# Side-chain changes in a minibinder against a peptidase A2 domain

Target, a peptidase A2 domain-containing protein from the Microgenomates group: MSLTSSRFPYIQVILRVLNNIFKVEALIDTGFDGDVTVPPEMILNGKSPRGYLPWTLASGTKVNAPYFLGKIKIGKFKPFNVLITALGDEPLVGRGVTDKFKVIFDHGRKVVIEL

Starting minibinder, 68 residues: HVKESDGEFLFNVIELHRLPGGRRLLVVSDYFRDKDGRDYVRVRWTLITPDHEMIPIPPSPIVYIPPQ

Predicted starting complex, target first:
């Protein structure tokens, strides 16, 4: 399956947290060993997080970021559970997601996702 | 016009769009069902500055969704 977005190496994903559906273009970040991040502005609107986790950013700055339990849907693949952390300026998917797939970065132009 | 906002919330769809100058537009489409079983949507926009200030924009009028 080939997934196309307006930018490389991004993929379109759908995230679900209760009655909130997030349609996002997410950056594949192989340096992030968690599941998913989304900007706080997208997810913190009146929702109580499941908890907080400490993160050390690339700058060395330490933060406690709220997280939520949700599901991710990628293309036609079966959805699965993920932790969604409110952090950063753009949606990211990390190794907690990408390690479930064969991920091909094709000449800097497209991302191919296969089981 | 007085009772249109009293519908039962069903779910929302949330999108984030990049704009020039490091700004972002948060778009939230809220879906409701009124007492007559008709579904409708109201869209809310928020401009997010590069400094993470959130500036609300007046929401859309409600729009009824045709029956399926």
């Amino acid at each position: 399956m080939s997934l196309t977005s307006s930018r490389f190496p991004y993929i379109q994903v759908i995230l679900r947290v209760l009655n909130n559906i997030f349609k996002v273009e997410a950056l594949i970040d192989t340096g992030f060993d968690g599941d998913v991040t989304v900007p706080p502005e997208m997810i913190l609107n009146g929702k109580s997080p499941r908890g907080y986790l400490p993160w050390t950013l690339a700058s060395g700055t330490k933060v406690n970021a709220p997280y939520f339990l949700g599901k991710i849907k990628i293309g036609k693949f079966k959805p699965f559970n993920v932790l969604i952390t409110a952090l950063g300026d753009e949606p990211l998917v990390g190794r907690g997601v990408t390690d479930k797939f064969k991920v091909i970065f094709d000449h800097g132009r497209k991302v191919v996702i296969e089981l | 016009h007085v009772k249109e906002s009293d519908g039962e919330f069903l779910f929302n769809v949330i999108e984030l769009h990049r704009l020039p100058g490091g700004r972002r537009l948060l778009v939230v489409s809220d879906y409701f069902r009124d007492k007559d079983g008709r579904d409708y949507v109201r869209v809310r926009w928020t401009l997010i500055t590069p400094d993470h200030e959130m500036i609300p924009i007046p929401p859309s009028p409600i729009v009824y969704i045709p029956p399926q």

The site has two neighbouring parts. One is a target strand running from Asn20 to Lys23, with Asn19 in the loop just before it. The binder's first strand lies alongside, and its Asn12 and Ile14 make the backbone hydrogen bonds of a shared β-sheet. The other is a short target helix carrying Glu41 and Met42, with loop residues Pro39 and Asp89 nearby. Side chains from several binder strands meet this patch.

All structures here are predictions, and every effect on binding is computed from them rather than measured. Each variant is compared with its parent, the best design up to that point.

## 1. R24Y

The binder with R24Y is predicted to underperform the parent by a wide margin. Arg24, on the binder's second strand, forms a salt bridge with target Glu41 and hydrogen-bonds to the backbone of target Asp89. With tyrosine there, the complex has no reliable pose. A rigid, neutral ring probably cannot replace a flexible, positive side chain between these acidic residues.

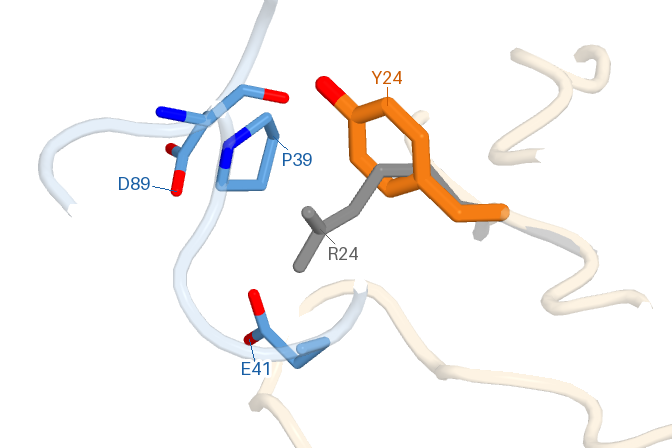
R24Y laid onto the parent's pose, with the old side chain in gray, the new one in orange, and target Pro39, Glu41 and Asp89 in blue. Here and below, any dashes link polar atoms that lie close in one sampled model; the description keeps to bonds found in a majority of the models.

## 2. N12L

The N12L variant loses a great deal of predicted affinity. Binder Asn12 pairs its backbone with target Asn19 and Ile21 and also hydrogen-bonds to Asn20. Leucine is similar in size but has no polar side-chain atoms, and the variant cannot be placed on the target with confidence. The amide seems to matter in addition to the backbone pairing.

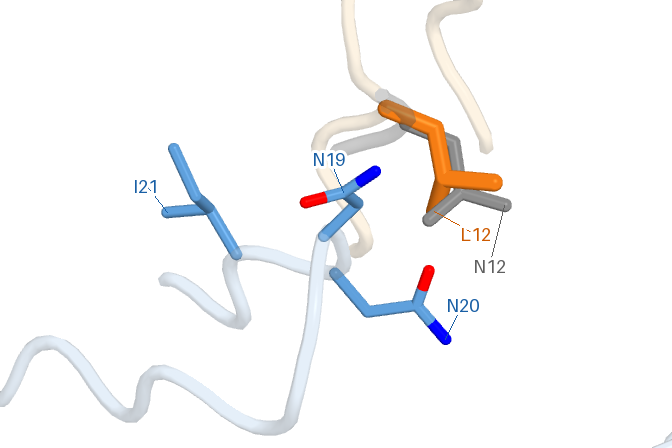
N12L beside target Asn19, Asn20 and Ile21.

## 3. R44L

The modelled complex bearing R44L is likely looser than the parent's. Arg44, on the binder's third strand, only grazes target Asn45, yet the leucine variant has an uncertain binding mode. So faint a contact does not explain the loss, and we keep the arginine.

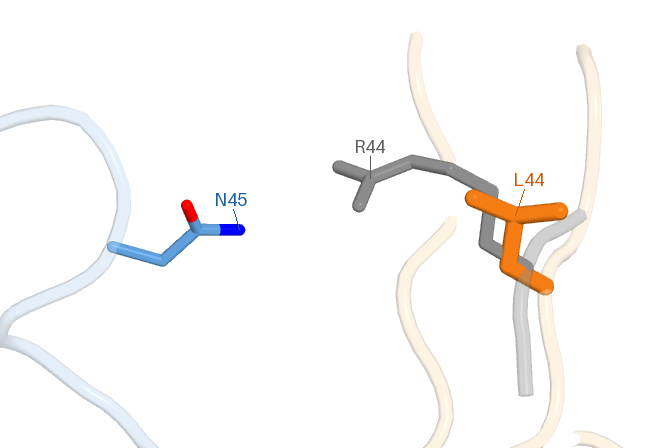
R44L near target Asn45.

## 4. I14T

Against this target, I14T makes for a much worse binder in the model. Binder Ile14 packs against target Asn20, Phe22 and Met42 while its backbone pairs with Ile21 and Lys23. Threonine keeps the β-branching that suits a strand, but it is smaller and puts a hydroxyl beside a largely nonpolar surface. No dependable pose emerges, which suggests that this spot needs isoleucine's hydrophobic shape.

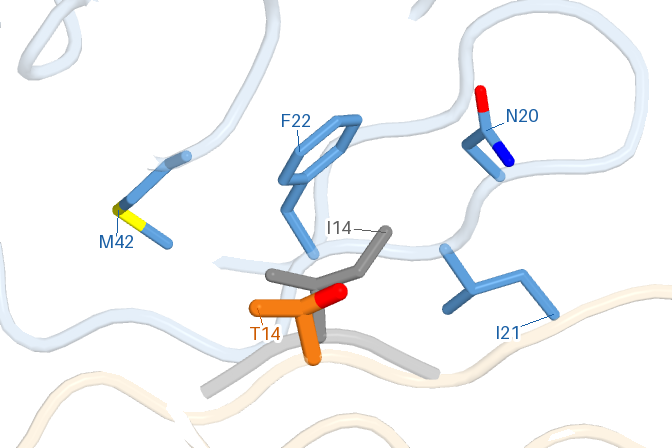
I14T overlaid on the parent's pose, with target Asn20, Ile21, Phe22 and Met42.

## 5. I48F

For the I48F variant, we'd expect binding to be far weaker than the parent's. Ile48, on the binder's third strand, rests against target Glu41, whose methylene groups offer a small nonpolar surface. With phenylalanine the docking becomes uncertain. A plausible reading is that the ring crowds a glutamate that binder Arg24, His52 and Met54 also contact.

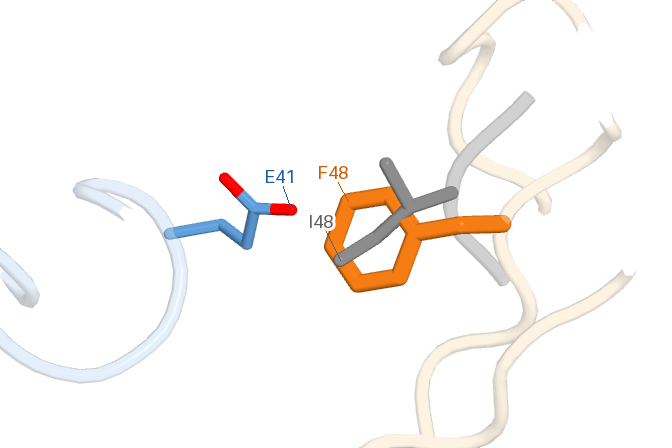
I48F next to target Glu41.

## 6. V13T

The V13T variant looks, by prediction, like a much worse binder than the parent. Binder Val13 lies between the residues that pair with the target strand, and it leans on target Lys23. Threonine has almost the same shape, with a hydroxyl replacing a methyl, yet it gives no trustworthy complex. Valine may be needed for nonpolar contact with the lysine's long hydrocarbon stem.

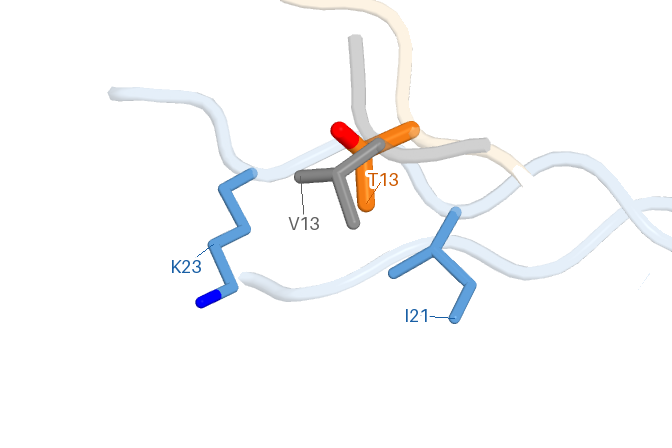
V13T laid onto the parent's pose, near target Ile21 and Lys23.

## 7. L16I

The binder with L16I is expected to fall far short of the parent. Leu16, further along the binder's first strand, packs against target Pro39 and Met42. Isoleucine is about as hydrophobic, but the model cannot settle on a pose for it. Moving the branch next to the backbone presumably leaves less bulk out where the target surface lies.

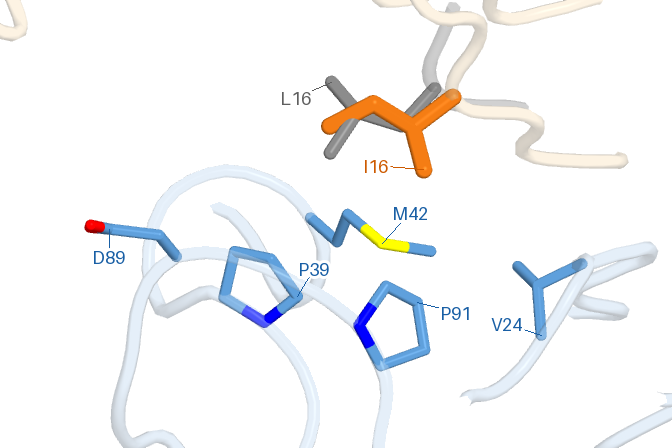
L16I among target Val24, Pro39, Met42, Asp89 and Pro91.

## 8. R18Q

The R18Q variant loses affinity in the prediction. Binder Arg18 touches target Arg7, putting like charges close together. Glutamine removes that repulsion in principle, but the resulting complex is poorly defined. The arginine's packing or its general attraction to nearby acidic residues might outweigh the repulsion, though the contacts do not settle this.

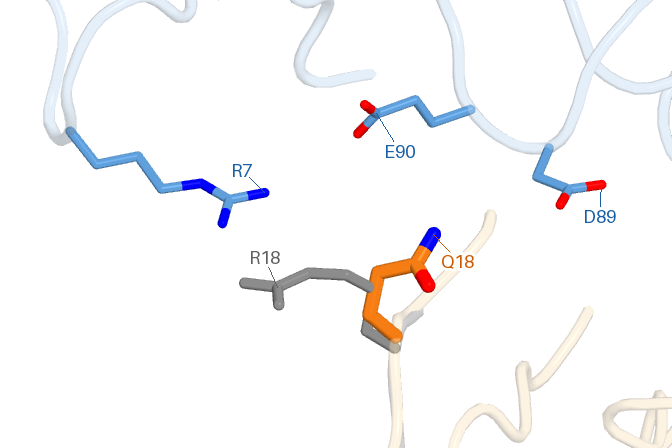
R18Q with target Arg7, Asp89 and Glu90.

## 9. I48V

The predicted complex bearing I48V is likely no tighter or looser than the parent's. Valine at binder position 48 packs against target Glu41 just as isoleucine does. Taken with I48F, this suggests that a compact aliphatic side chain is enough and that there is little room for more. With no gain, the parent keeps Ile48.

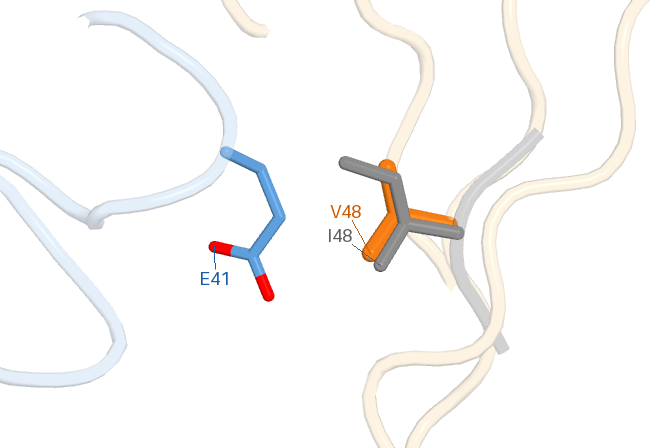
I48V against target Glu41.

## 10. V13P

V13P makes for a far worse predicted binder. The contact between binder Val13 and target Lys23 gives way to a complex with no reliable arrangement. Proline lacks a backbone NH and fits poorly in a regular strand, so it probably distorts the stretch that pairs with the target. Alongside V13T, this points to a need for both nonpolar character and good strand geometry.

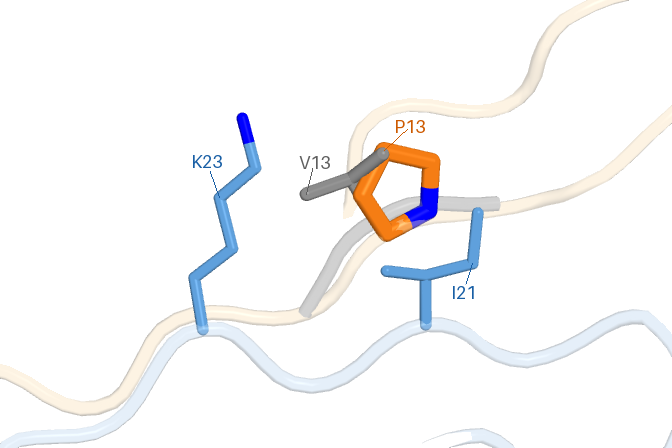
V13P overlaid on the parent's pose, beside target Ile21 and Lys23.

## 11. V28T

For the V28T variant, we'd expect stronger binding than the parent's. Position 28 is on the binder's second strand, and neither valine nor threonine keeps up a contact with the target. Elsewhere, binder Ile14 stops packing against target Met42, and binder His52 loses its hydrogen bond to target Asp89.

These changes do not account for an improvement. An indirect effect on the binder's own sheet is possible, but that is a guess. V28T is carried forward in the new parent.

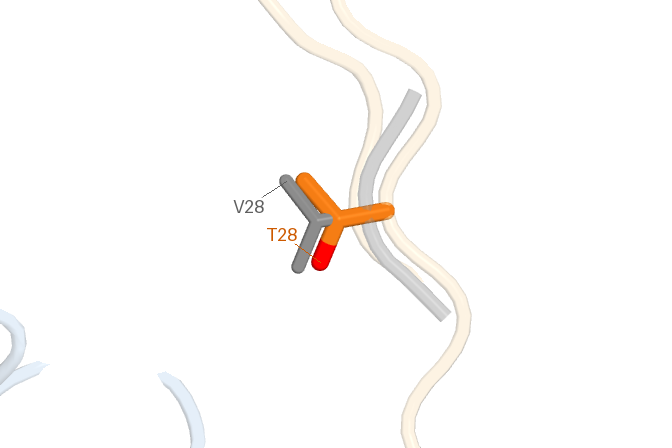
V28T, with no target residue close enough to draw.

## 12. K3P

The K3P variant looks like neither a better nor a worse binder in the model. Lys3 sits in a loop near the binder's N-terminus and has no lasting contact with the target, and the same is true of proline. Unlike position 13, this one has no strand pairing with the target to disturb, which may be why proline is tolerated. The mutation is not kept.

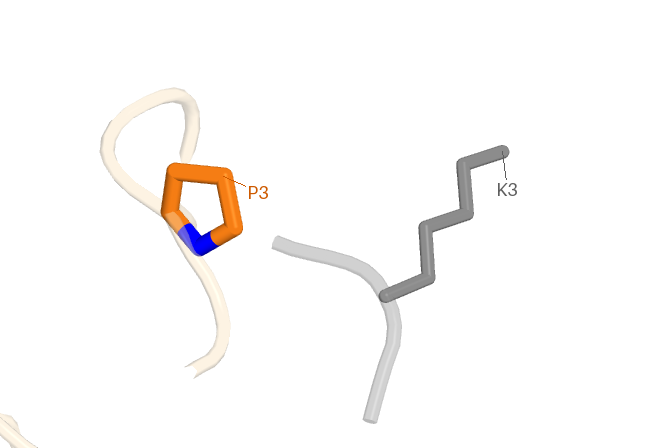
K3P with the parent laid onto the variant's pose and no target residue near enough to show.

## 13. L16F

The binder with L16F is predicted to roughly match the parent. Phenylalanine retains leucine's contacts with target Pro39 and Met42 and also reaches Val24, Glu90 and Pro91. Binder Arg18 trades its packing against target Arg7 for contacts with Tyr10 and Glu90 and a hydrogen bond to the Glu25 backbone. Meanwhile, binder Arg24 loses its salt bridge to target Glu41.

The gains and losses may simply cancel, so a wider footprint need not raise the predicted affinity. Phenylalanine, like leucine, is unbranched at the β-carbon, which could explain why it is tolerated where isoleucine is not. Leu16 stays.

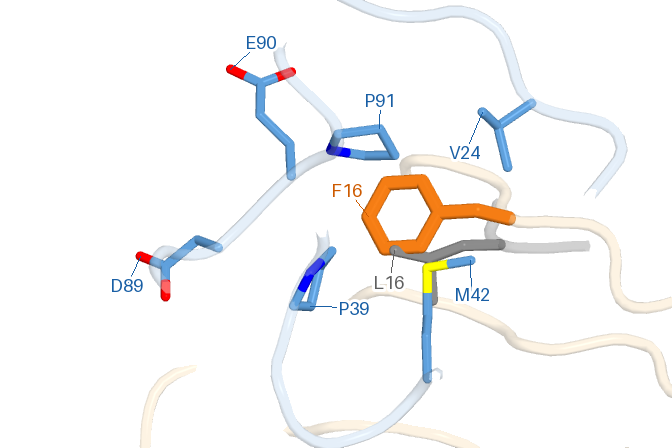
L16F with target Val24, Pro39, Met42, Asp89, Glu90 and Pro91.

## 14. N12D

The N12D variant suffers a large drop in predicted affinity. Aspartate has nearly the shape of binder Asn12, which bonds to target Asn20 amid the backbone pairing with Asn19 and Ile21. However, it is charged and its side chain cannot donate a hydrogen bond, and no convincing pose is found. Since leucine also fares badly, the position appears to want a neutral amide.

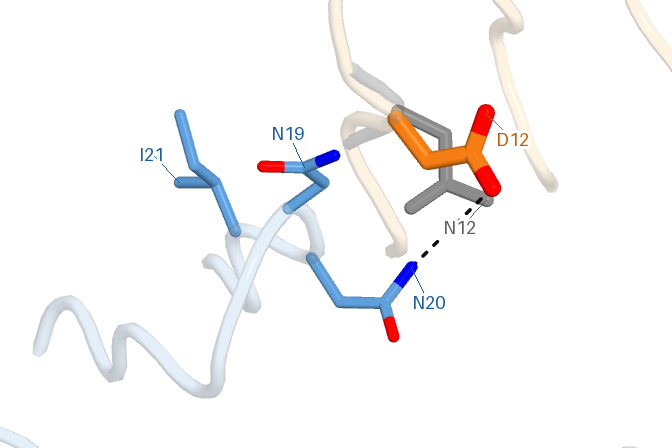
N12D beside target Asn19, Asn20 and Ile21.

## 15. I14Y

The modelled complex bearing I14Y is likely much looser than the parent's. In this parent, binder Ile14 packs against target Asn20 and Phe22 and still pairs with the backbone of Ile21 and Lys23. Tyrosine leaves the binder's placement in doubt, perhaps because its ring holds the two strands apart. With threonine apparently too small or polar and tyrosine too large, the fit here seems narrow.

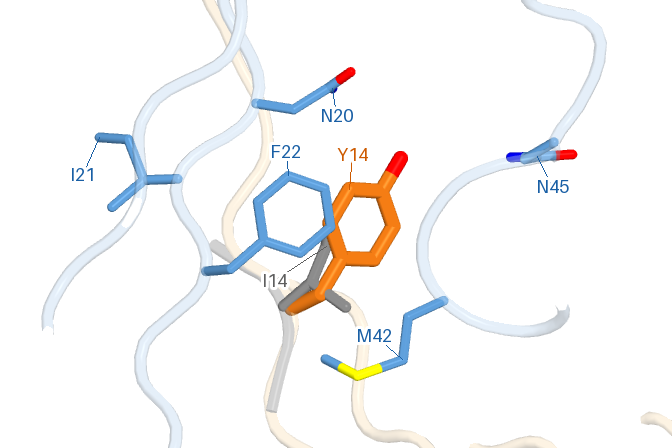
I14Y laid onto the parent's pose, with target Asn20, Ile21, Phe22, Met42 and Asn45.

## 16. M54Q

Against this target, M54Q makes for a better predicted binder. Met54, on the binder's fourth strand, packs against target Glu41. Glutamine keeps that contact, and nearby binder His52 regains its hydrogen bond to target Asp89.

Glutamine offers similar length with a polar tip, which plausibly suits a charged neighbourhood better. It shows no hydrogen bond of its own to the target, so part of the benefit may come through His52. M54Q joins V28T in the parent.

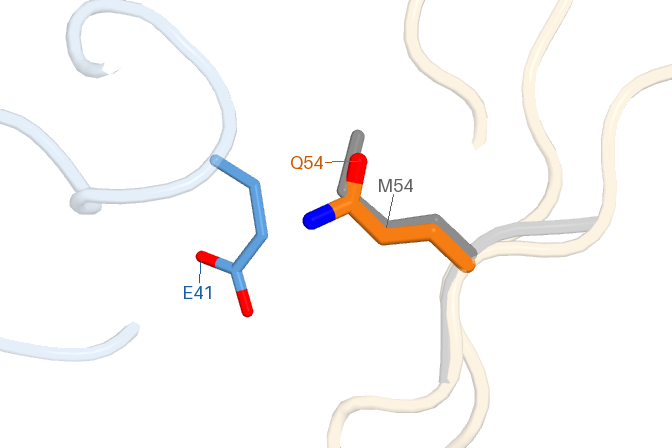
M54Q against target Glu41.

## 17. H52R

For the H52R variant, we'd expect binding to be stronger than the parent's. His52, also on the binder's fourth strand, hydrogen-bonds to target Glu41 and Asp89. Arginine instead forms a salt bridge with Glu41 and a hydrogen bond to the backbone of target Gly88. Elsewhere, binder Arg18 no longer packs against target Arg7.

Histidine is mostly uncharged at neutral pH, whereas arginine brings a full positive charge and a longer reach. That probably complements this acidic patch better, with Arg24 and Arg52 now both pairing with Glu41. H52R is carried forward.

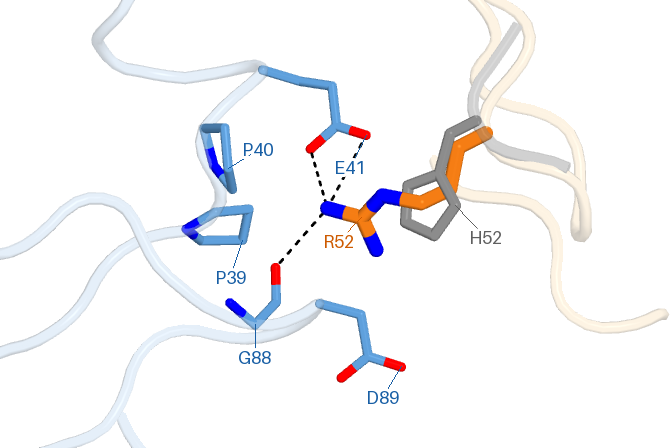
H52R with target Pro39, Pro40, Glu41, Gly88 and Asp89.

## 18. L16A

The L16A variant looks like a far worse binder than the parent in the prediction. Alanine removes most of the binder side chain that covers target Pro39 and Met42, and the complex has no well-supported pose. This fits the other mutations at position 16: leucine and phenylalanine seem to carry enough hydrophobic bulk out to the target, while alanine and isoleucine do not.

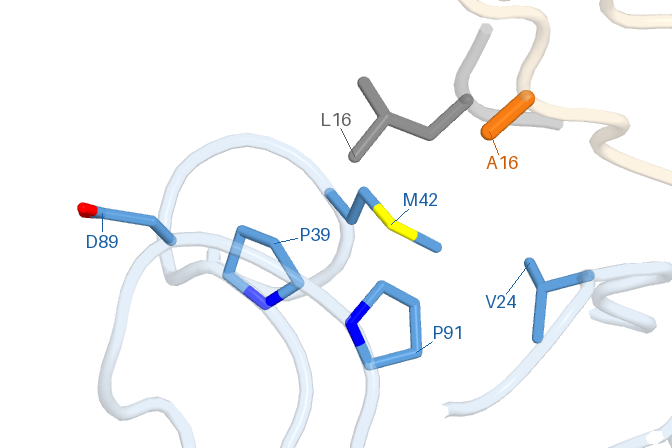
L16A near target Val24, Pro39, Met42, Asp89 and Pro91.

## 19. I48D

The binder with I48D is predicted to underperform the parent badly. Where isoleucine packs against target Glu41, aspartate puts a negative charge close to it. Other contacts shift too: binder Leu16 moves from target Pro39 to Pro91, binder Arg24 stops packing against target Asp89, and binder Arg52 loses its bond to the target Gly88 backbone.

Repulsion from Glu41 is the likely cause, with the disturbance spreading across the patch. Of the replacements tried at position 48, only the compact, nonpolar valine holds up.

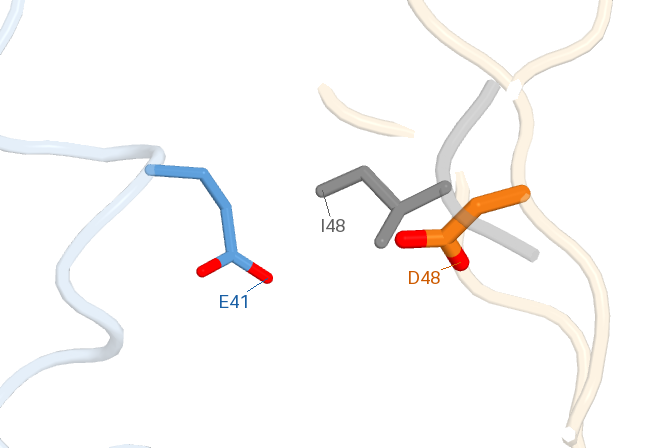
I48D next to target Glu41.

## The resulting design and what the target wants

The best design carries V28T, M54Q and H52R. Its interface is modelled with confidence, and it is predicted to bind far better than the starting binder.

Final sequence: HVKESDGEFLFNVIELHRLPGGRRLLVTSDYFRDKDGRDYVRVRWTLITPDREQIPIPPSPIVYIPPQ

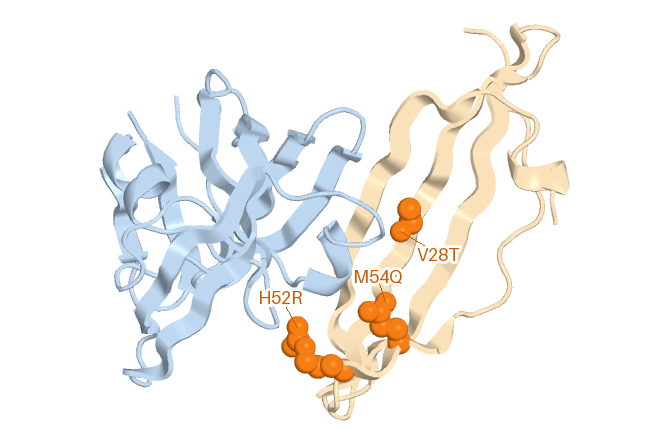
The whole final complex, with the target in pale blue, the binder in pale orange and the side chains that differ from the start as orange spheres.

The predictions favor an intact first strand on the binder, paired with the target from Asn19 to Lys23. That means a neutral amide at position 12, a nonpolar strand former such as valine at 13, and isoleucine at 14. Even close look-alikes, such as aspartate for asparagine or threonine for valine, are best avoided here, as are proline at 13 and a large ring at 14. Binder Leu10 and Phe11 also contact this edge but were not varied.

Over target Pro39 and Met42, the models prefer a sizeable hydrophobic side chain without β-branching at binder position 16, either leucine or phenylalanine. Binder Leu26, also untested, adds packing against Met42.

Around target Glu41, they favor positive charge and modest bulk: arginines at binder positions 24 and 52, isoleucine or valine at 48, and glutamine over methionine at 54. Avoid tyrosine at 24, and an acid or an aromatic ring at 48. Finally, the predictions favor Thr28, Arg18 and Arg44 on the binder for reasons the contacts leave unclear, so a residue with few or awkward-looking contacts should not be assumed free to change.